Q: What surface of the target does the binder cover?

A: A largely hydrophobic patch formed by strands, a helix and nearby loops. The target is an AMP-binding enzyme C-terminal domain-containing protein from Paenibacillaceae, possibly just one domain of it, and the binder is a nanobody. All structures and binding outcomes here are computed, with no measured affinities behind them.

Q: The target sequence is: MMVIDSAVIGLSLPCEGERLVACVVLRDGGSLDLAQLQAFCEPSLARYKWPTQLFILDSLPRTVVDKVDKKQLRKQLFNLIPKS

The starting nanobody is: QVQLQESGGGLVQPGGSLRLSCSASGSGFRPDTMGWYRQALGKQRELVANINSGGTIKYIDSVKGRFTISRDNAKNMVYLQMNSLKPEDTAVYFCNALLRSREYPGIYAPYWGQGTQVTVSS

Here is the predicted structure of the unmutated complex.
Amino acid sequence: MMVIDSAVIGLSLPCEGERLVACVVLRDGGSLDLAQLQAFCEPSLARYKWPTQLFILDSLPRTVVDKVDKKQLRKQLFNLIPKS
Amino acid sequence: QVQLQESGGGLVQPGGSLRLSCSASGSGFRPDTMGWYRQALGKQRELVANINSGGTIKYIDSVKGRFTISRDNAKNMVYLQMNSLKPEDTAVYFCNALLRSREYPGIYAPYWGQGTQVTVSS
């Protein structure tokens, strides 16, 4: 198992609607590309639910109750999303 | 958009050498870390070597002393000189580049090439 933590979030973009992005934390030496991630999604999810961008993080931001802080995560990622 | 293109793979005898090259294209693409991974048939992709923009290098133990990674930041090129090749080095070699956030330095966007085959066989 190479993924030790993960989250999927939607980012609203003005000319694109919502883009789904995956954020993963990998164990040492692990690797993952978007095609591998999407291959895991194919048998279980309709295509519109597939993430279209992948980010690797050292850790996911967490709220005081130890849940993924998706608002903070969206803020961190907004300026890194390719605009086309 | 970013594209990575590997070259330099091929068939070589044990003890031989190959030099892999990878170019990254894309306006304004300035990756923090570039490197090489490999995937042998039936195995998971594994790190071989990487080098950050400041020149810090990491190798896996099995290639230390035989492989040398280098990079040209001005051209967005990364190279892997592979000497003393062994049959166990046979794999598809993938170029990798990580675009790092300046505001949130623990976040990377990974980019991958399509791979180049290296076969070490007598």

Numbering each chain sequentially, without an antibody scheme, where do they meet?

A: Mostly along the binder's CDR3, which forms backbone hydrogen bonds with target I56 and D58 and rests side chains on the surrounding patch. In the framework, R45 makes a salt bridge with target D33.

Q: The first candidate is G106Y, at a CDR3 glycine whose backbone bonds to that of target D58. What happens?

A: Predicted binding is reduced, and no reliable pose emerges. The loop may need glycine's small size or backbone freedom here. The starting design remains the template.

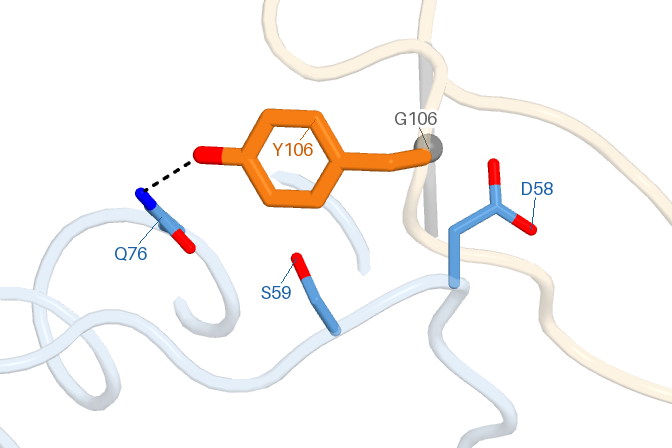
G106Y beside target D58, S59 and Q76, with the old side chain gray, the new one orange and target residues blue. Each close-up shows one of several predicted models, with close polar atoms joined by dashes; a bond that most other predictions lack is treated as absent in the text.

Q: What about I107V/Y108W? Binder I107 lies against target F55, L57, Q76, L77 and L80, while Y108 meets target I56 through packing and a backbone hydrogen bond.

A: The pair comes out ahead in the prediction and becomes the template. V107 touches target L57 and L80, and W108 keeps both links to target I56. The pose shifts: binder R45 loses its salt bridge and P110 its packing on target L54 and I56, but binder V2 now rests on target L80 and forms backbone hydrogen bonds with target I81 and K83. Recruiting the binder's N-terminus may explain the gain, though this candidate cannot separate the two changes.

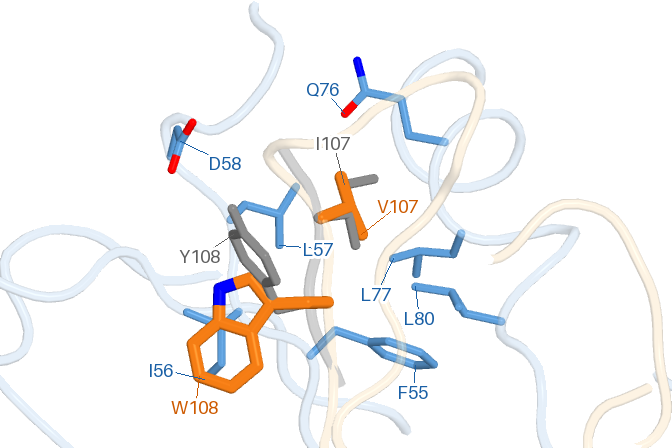
I107V/Y108W with target F55, I56, L57, D58, Q76, L77 and L80.

Q: L98 in CDR3 has no steady contact with the target. How does L98I fare?

A: It is computed to be favorable and is carried forward. I98 has no steady contact either, so the interface offers no explanation. A beta-branched side chain might help support the base of the loop.

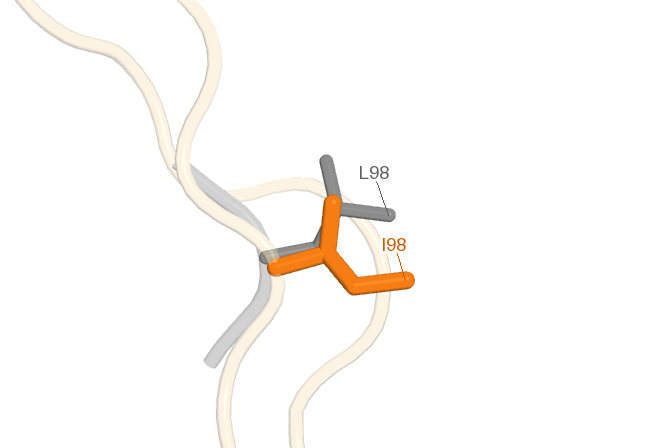
L98I, with no target residue near enough to be drawn.

Q: And W108I, where the tryptophan lies against target I56 and pairs with its backbone?

A: Predicted binding is greatly reduced. Yet I108 keeps both interactions, and binder F29 gains contact with target L80. The contacts do not account for the loss; perhaps a broad ring covers this strand better than a compact, branched side chain.

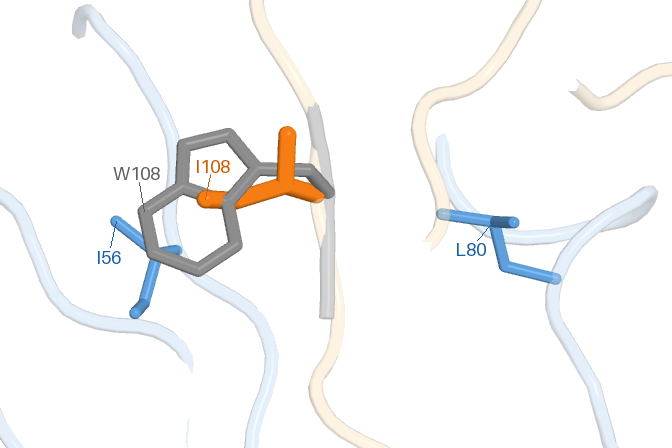
W108I near target I56 and L80.

Q: In the template, Y104 of CDR3 leans on K75 and Q76 in the target helix. What does Y104L do?

A: It falls far behind in the prediction, with no dependable placement on the target. Leucine is hydrophobic but lacks the flat face and polar tip that may suit these long, polar neighbors.

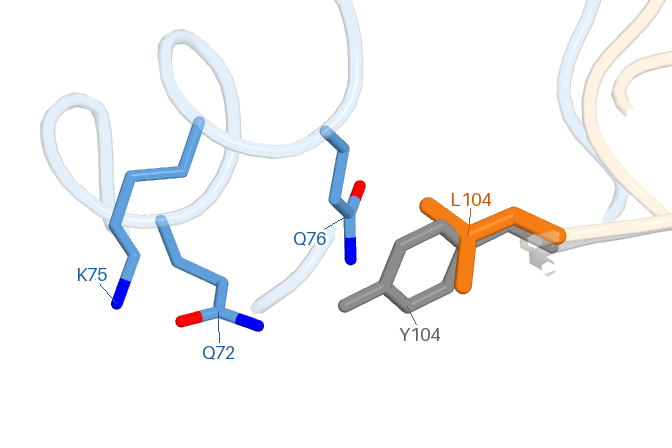
Y104L beside target Q72, K75 and Q76.

Q: L99E/Y111M alters both ends of CDR3. L99 grazes target L80, while Y111 hydrogen-bonds to that residue's backbone and rests on target P82. What is the result?

A: The pair is predicted to impair binding severely, and the pose is uncertain. Methionine cannot replace the tyrosine hydroxyl, and glutamate brings charge near a hydrophobic residue. Either or both could be responsible.

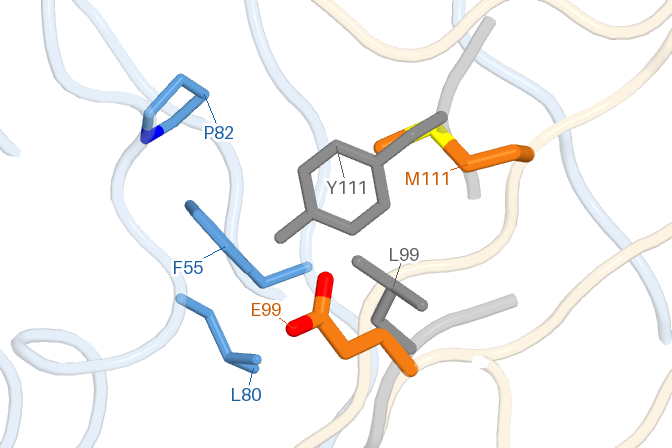
L99E/Y111M with target F55, L80 and P82.

Q: How about S27H/Y111W? S27 in CDR1 just brushes target N79, and Y111 has those contacts with target L80 and P82.

A: This candidate is far inferior by the score and has no trustworthy pose. Tryptophan is aromatic but bulkier and without a hydroxyl, so it may fit poorly there. An effect of the histidine cannot be excluded.

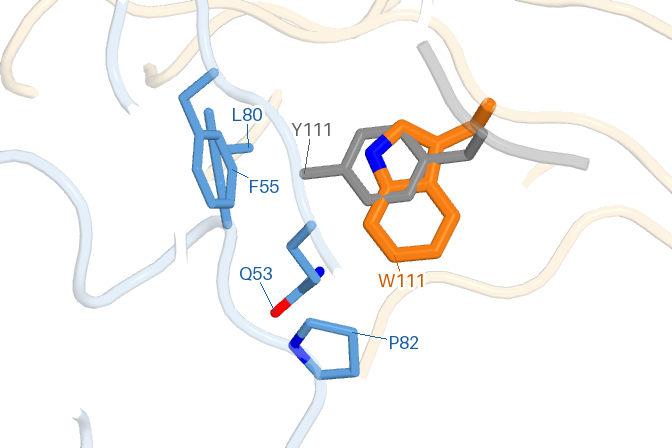
Y111W among target Q53, F55, L80 and P82.

Q: Back at the tryptophan on target I56, what comes of W108L?

A: It is computed to be strongly unfavorable, and the binder cannot be placed reliably. Since leucine and isoleucine both fare badly, the missing ring is a likelier cause than the pattern of branching.

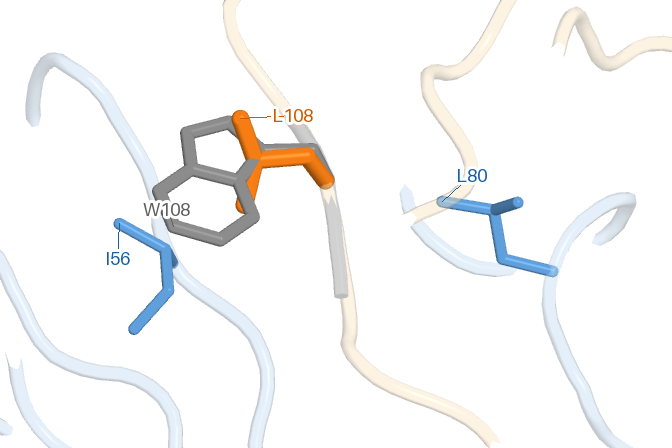
W108L near target I56 and L80.

Q: G28D/W108Y changes that same tryptophan along with a CDR1 glycine that lightly touches target N79. Where does it land?

A: Far behind the template in the prediction. Y108 keeps both interactions with target I56, while D28 has no steady partner. The pose moves, bringing binder L99 onto target L80 and binder P110 onto target L54, but binder V2 loses its hold on target L80, I81 and K83. That loss may be the cost, though the pair alone does not show which change causes it.

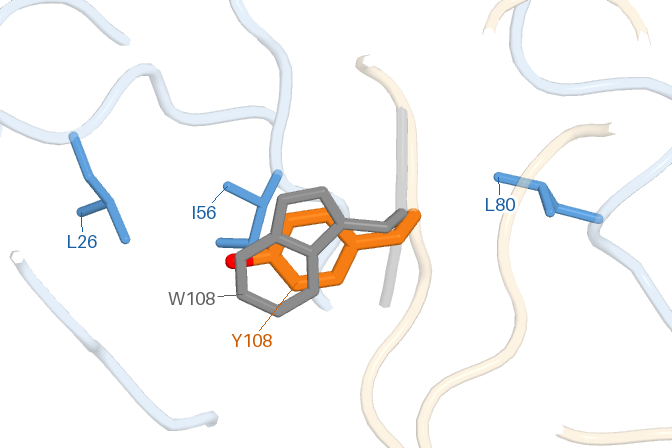
W108Y with target L26, I56 and L80.

Q: S101 in CDR3 sits against target L80. What is the effect of S101V?

A: Predicted binding is sharply reduced, with no credible pose. Valine might seem a natural partner for leucine, but the site may have room only for a small residue, or the loop may depend on serine's hydroxyl.

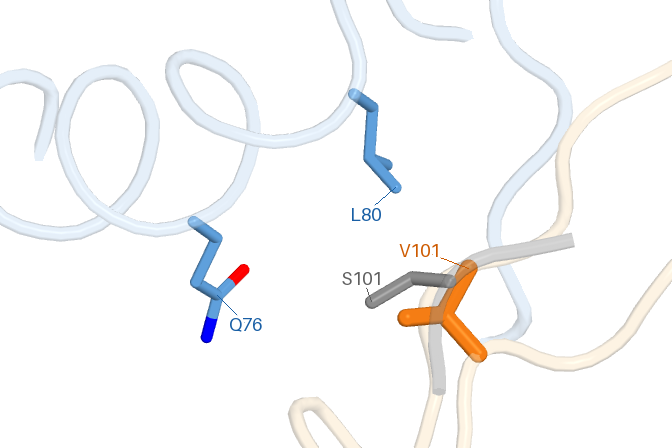
S101V beside target Q76 and L80.

Q: What of Y104N, replacing the ring that lies along target K75 and Q76?

A: The change is computed to be highly unfavorable. N104 still touches target Q76 but no longer reaches K75. Together with the leucine result, this suggests that neither polarity nor hydrophobicity alone replaces tyrosine's reach and shape.

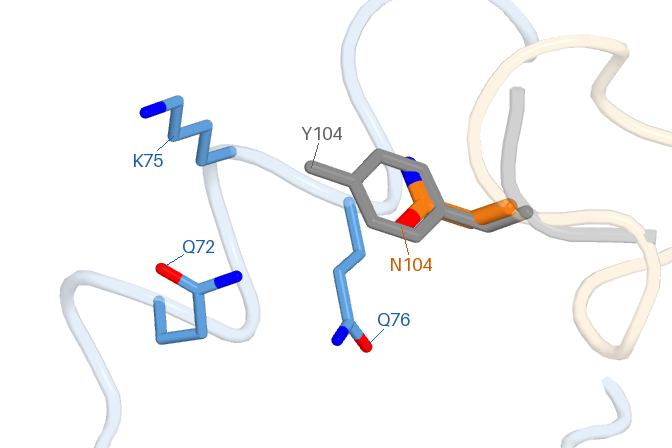
Y104N beside target Q72, K75 and Q76.

Q: Y104I/A109S changes that tyrosine and also a CDR3 alanine resting on target F55. How does it compare?

A: It is much inferior by the score, and its pose is unresolved. Losing the ring could suffice, as with the other changes at 104. Serine might also suit the phenylalanine poorly, but its share is unknown.

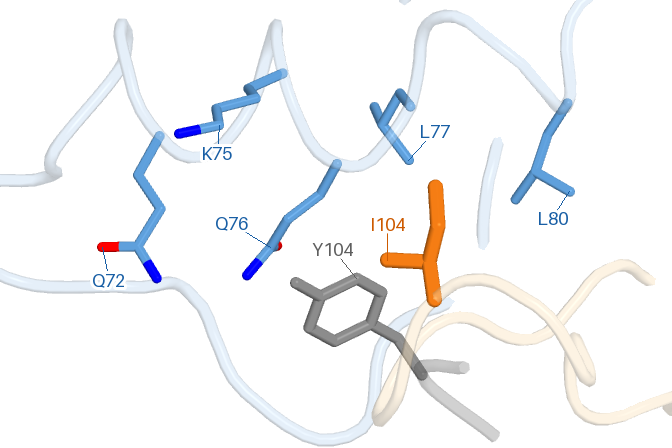
Y104I with target Q72, K75, Q76, L77 and L80.

Q: In the template, P110 of CDR3 only skims target L54 and I56. What happens with P110N?

A: Predicted binding is improved, and this candidate becomes the template. N110 makes no steady contact with the target, so the cause is unclear. Removing proline's backbone constraint may let neighboring residues settle more comfortably.

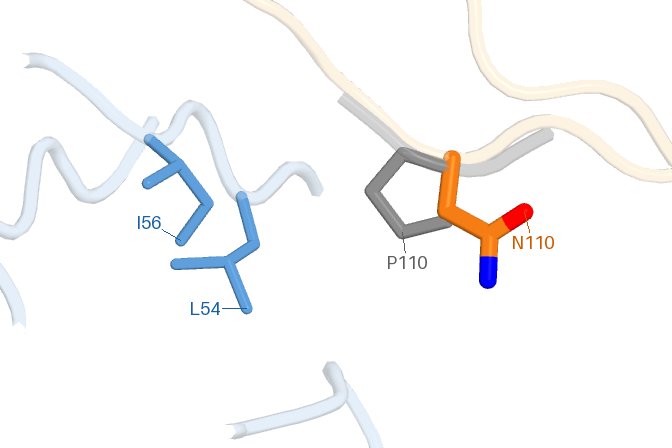
P110N near target L54 and I56.

Q: And G106V/V107I? The glycine bonds to the backbone of target D58, and the valine nestles against target L57 and L80.

A: The pair comes out far behind in the prediction, without a reliable pose. Losing glycine is a plausible cause, given G106Y, but restoring the larger isoleucine could also disturb the shifted interface.

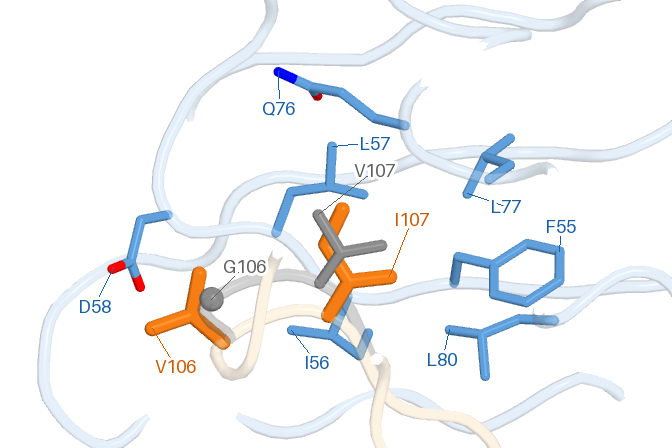
G106V/V107I with target F55, I56, L57, D58, Q76, L77 and L80.

Q: What does S27T do, at the CDR1 serine that brushes target N79?

A: Predicted binding is essentially unchanged, and the template keeps serine. T27 makes the same glancing contact, suggesting that this edge of the interface has room for an extra methyl group but little use for it.

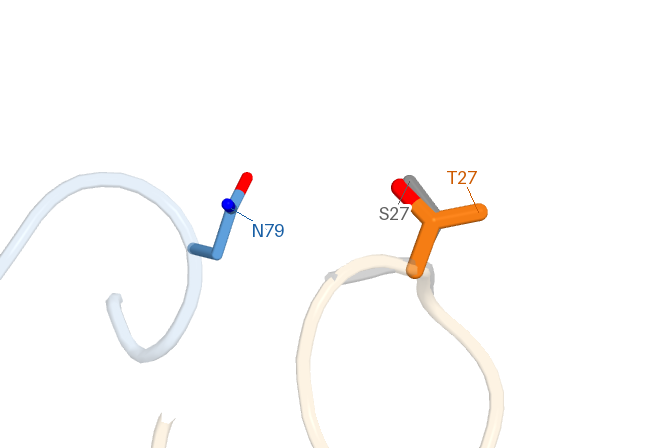
S27T beside target N79.

Q: Nearby, binder F29 makes only faint contact with target N79 and L80. How does F29I fare?

A: It is predicted to impair binding greatly, and no convincing pose appears. Such light contacts hardly explain this. The phenylalanine may instead help organize CDR1 and its surroundings.

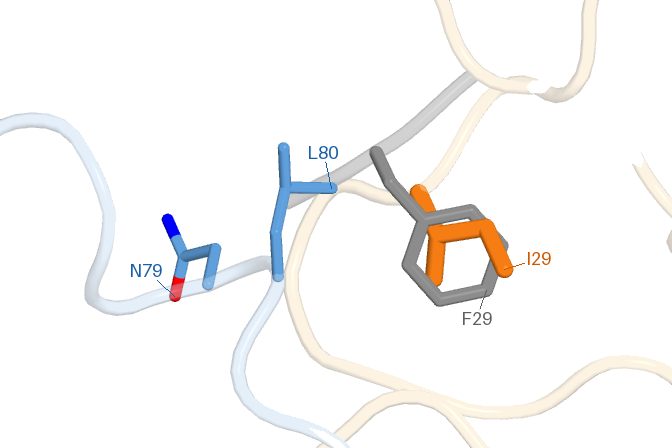
F29I, laid onto the earlier design's pose, near target N79 and L80.

Q: What about L99Q, at the CDR3 leucine grazing target L80?

A: It is far inferior by the score, with no settled placement. Leucine may supply hydrophobic support for the loop. That would also fit the earlier candidate containing L99E, and suggests that even an uncharged polar residue is poorly tolerated.

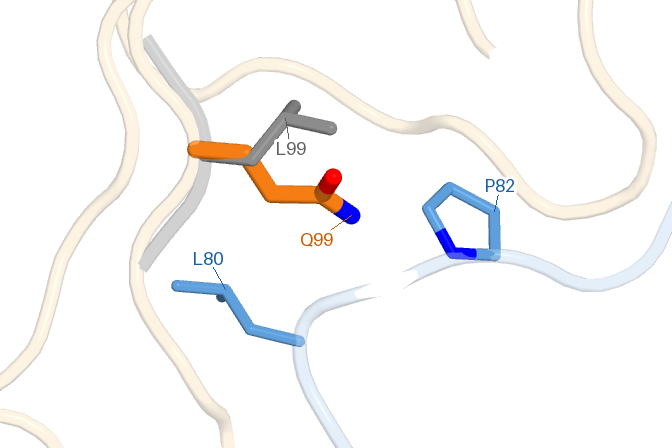
L99Q near target L80 and P82.

Q: And W108Y by itself, where tryptophan covers target I56 and bonds to its backbone?

A: It comes out about level in the prediction, so tryptophan stays. Y108 preserves both interactions, and either ring appears to serve. This points to G28D as the likely liability in G28D/W108Y, and to I107V as the likely benefit in I107V/Y108W, although the template has changed since both comparisons.

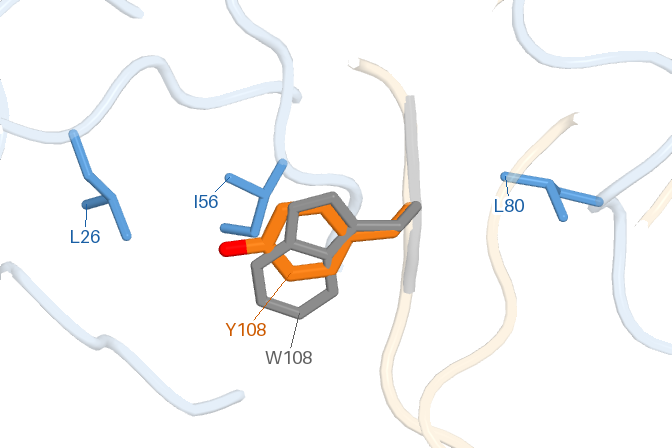
W108Y with target L26, I56 and L80.

Q: Which design is best overall?

A: The one carrying L98I/I107V/Y108W/P110N, which is far ahead of the start in the prediction and has a confidently modelled interface. Its sequence is: QVQLQESGGGLVQPGGSLRLSCSASGSGFRPDTMGWYRQALGKQRELVANINSGGTIKYIDSVKGRFTISRDNAKNMVYLQMNSLKPEDTAVYFCNAILRSREYPGVWANYWGQGTQVTVSS

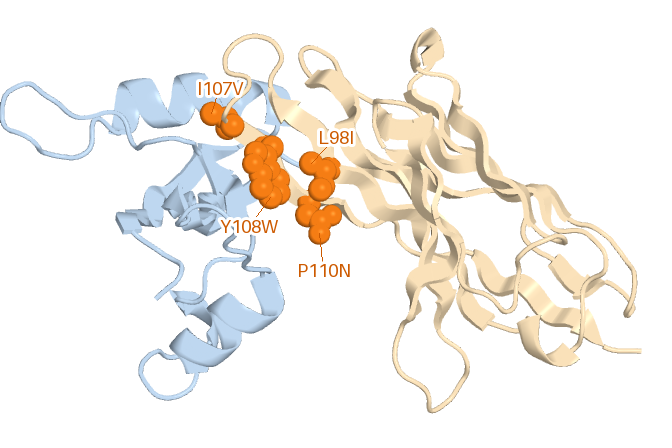
The whole final complex, with the target pale blue, the binder pale orange and side chains that differ from the start as orange spheres.

Q: What does this target want from a binder?

A: The predictions favor backbone pairing in two places around a hydrophobic center. Binder G106 and W108 pair with target D58 and I56. Binder V2 pairs with target I81 and K83, while its neighbors Q1 and Q3 lie against that lysine. Between these sites, binder V2, S101 and V107 gather on target L80, V107 also meets target L57, and binder A109 rests on target F55.

The favored side chains are small serine at 101, tyrosine at 104 against the helix, glycine at 106, probably valine at 107, and tryptophan or tyrosine at 108. A109 and Y111, which engages target L80 and P82, look worth keeping, though they are changed only in pairs. With little or no direct contact, I98 and N110 are preferred, as is retaining F29 and L99.

The predictions argue against replacing the rings at 29, 104 or 108 with aliphatic side chains, shortening 104 to asparagine, adding bulk at 101 or 106, making 99 polar, and probably placing aspartate at 28.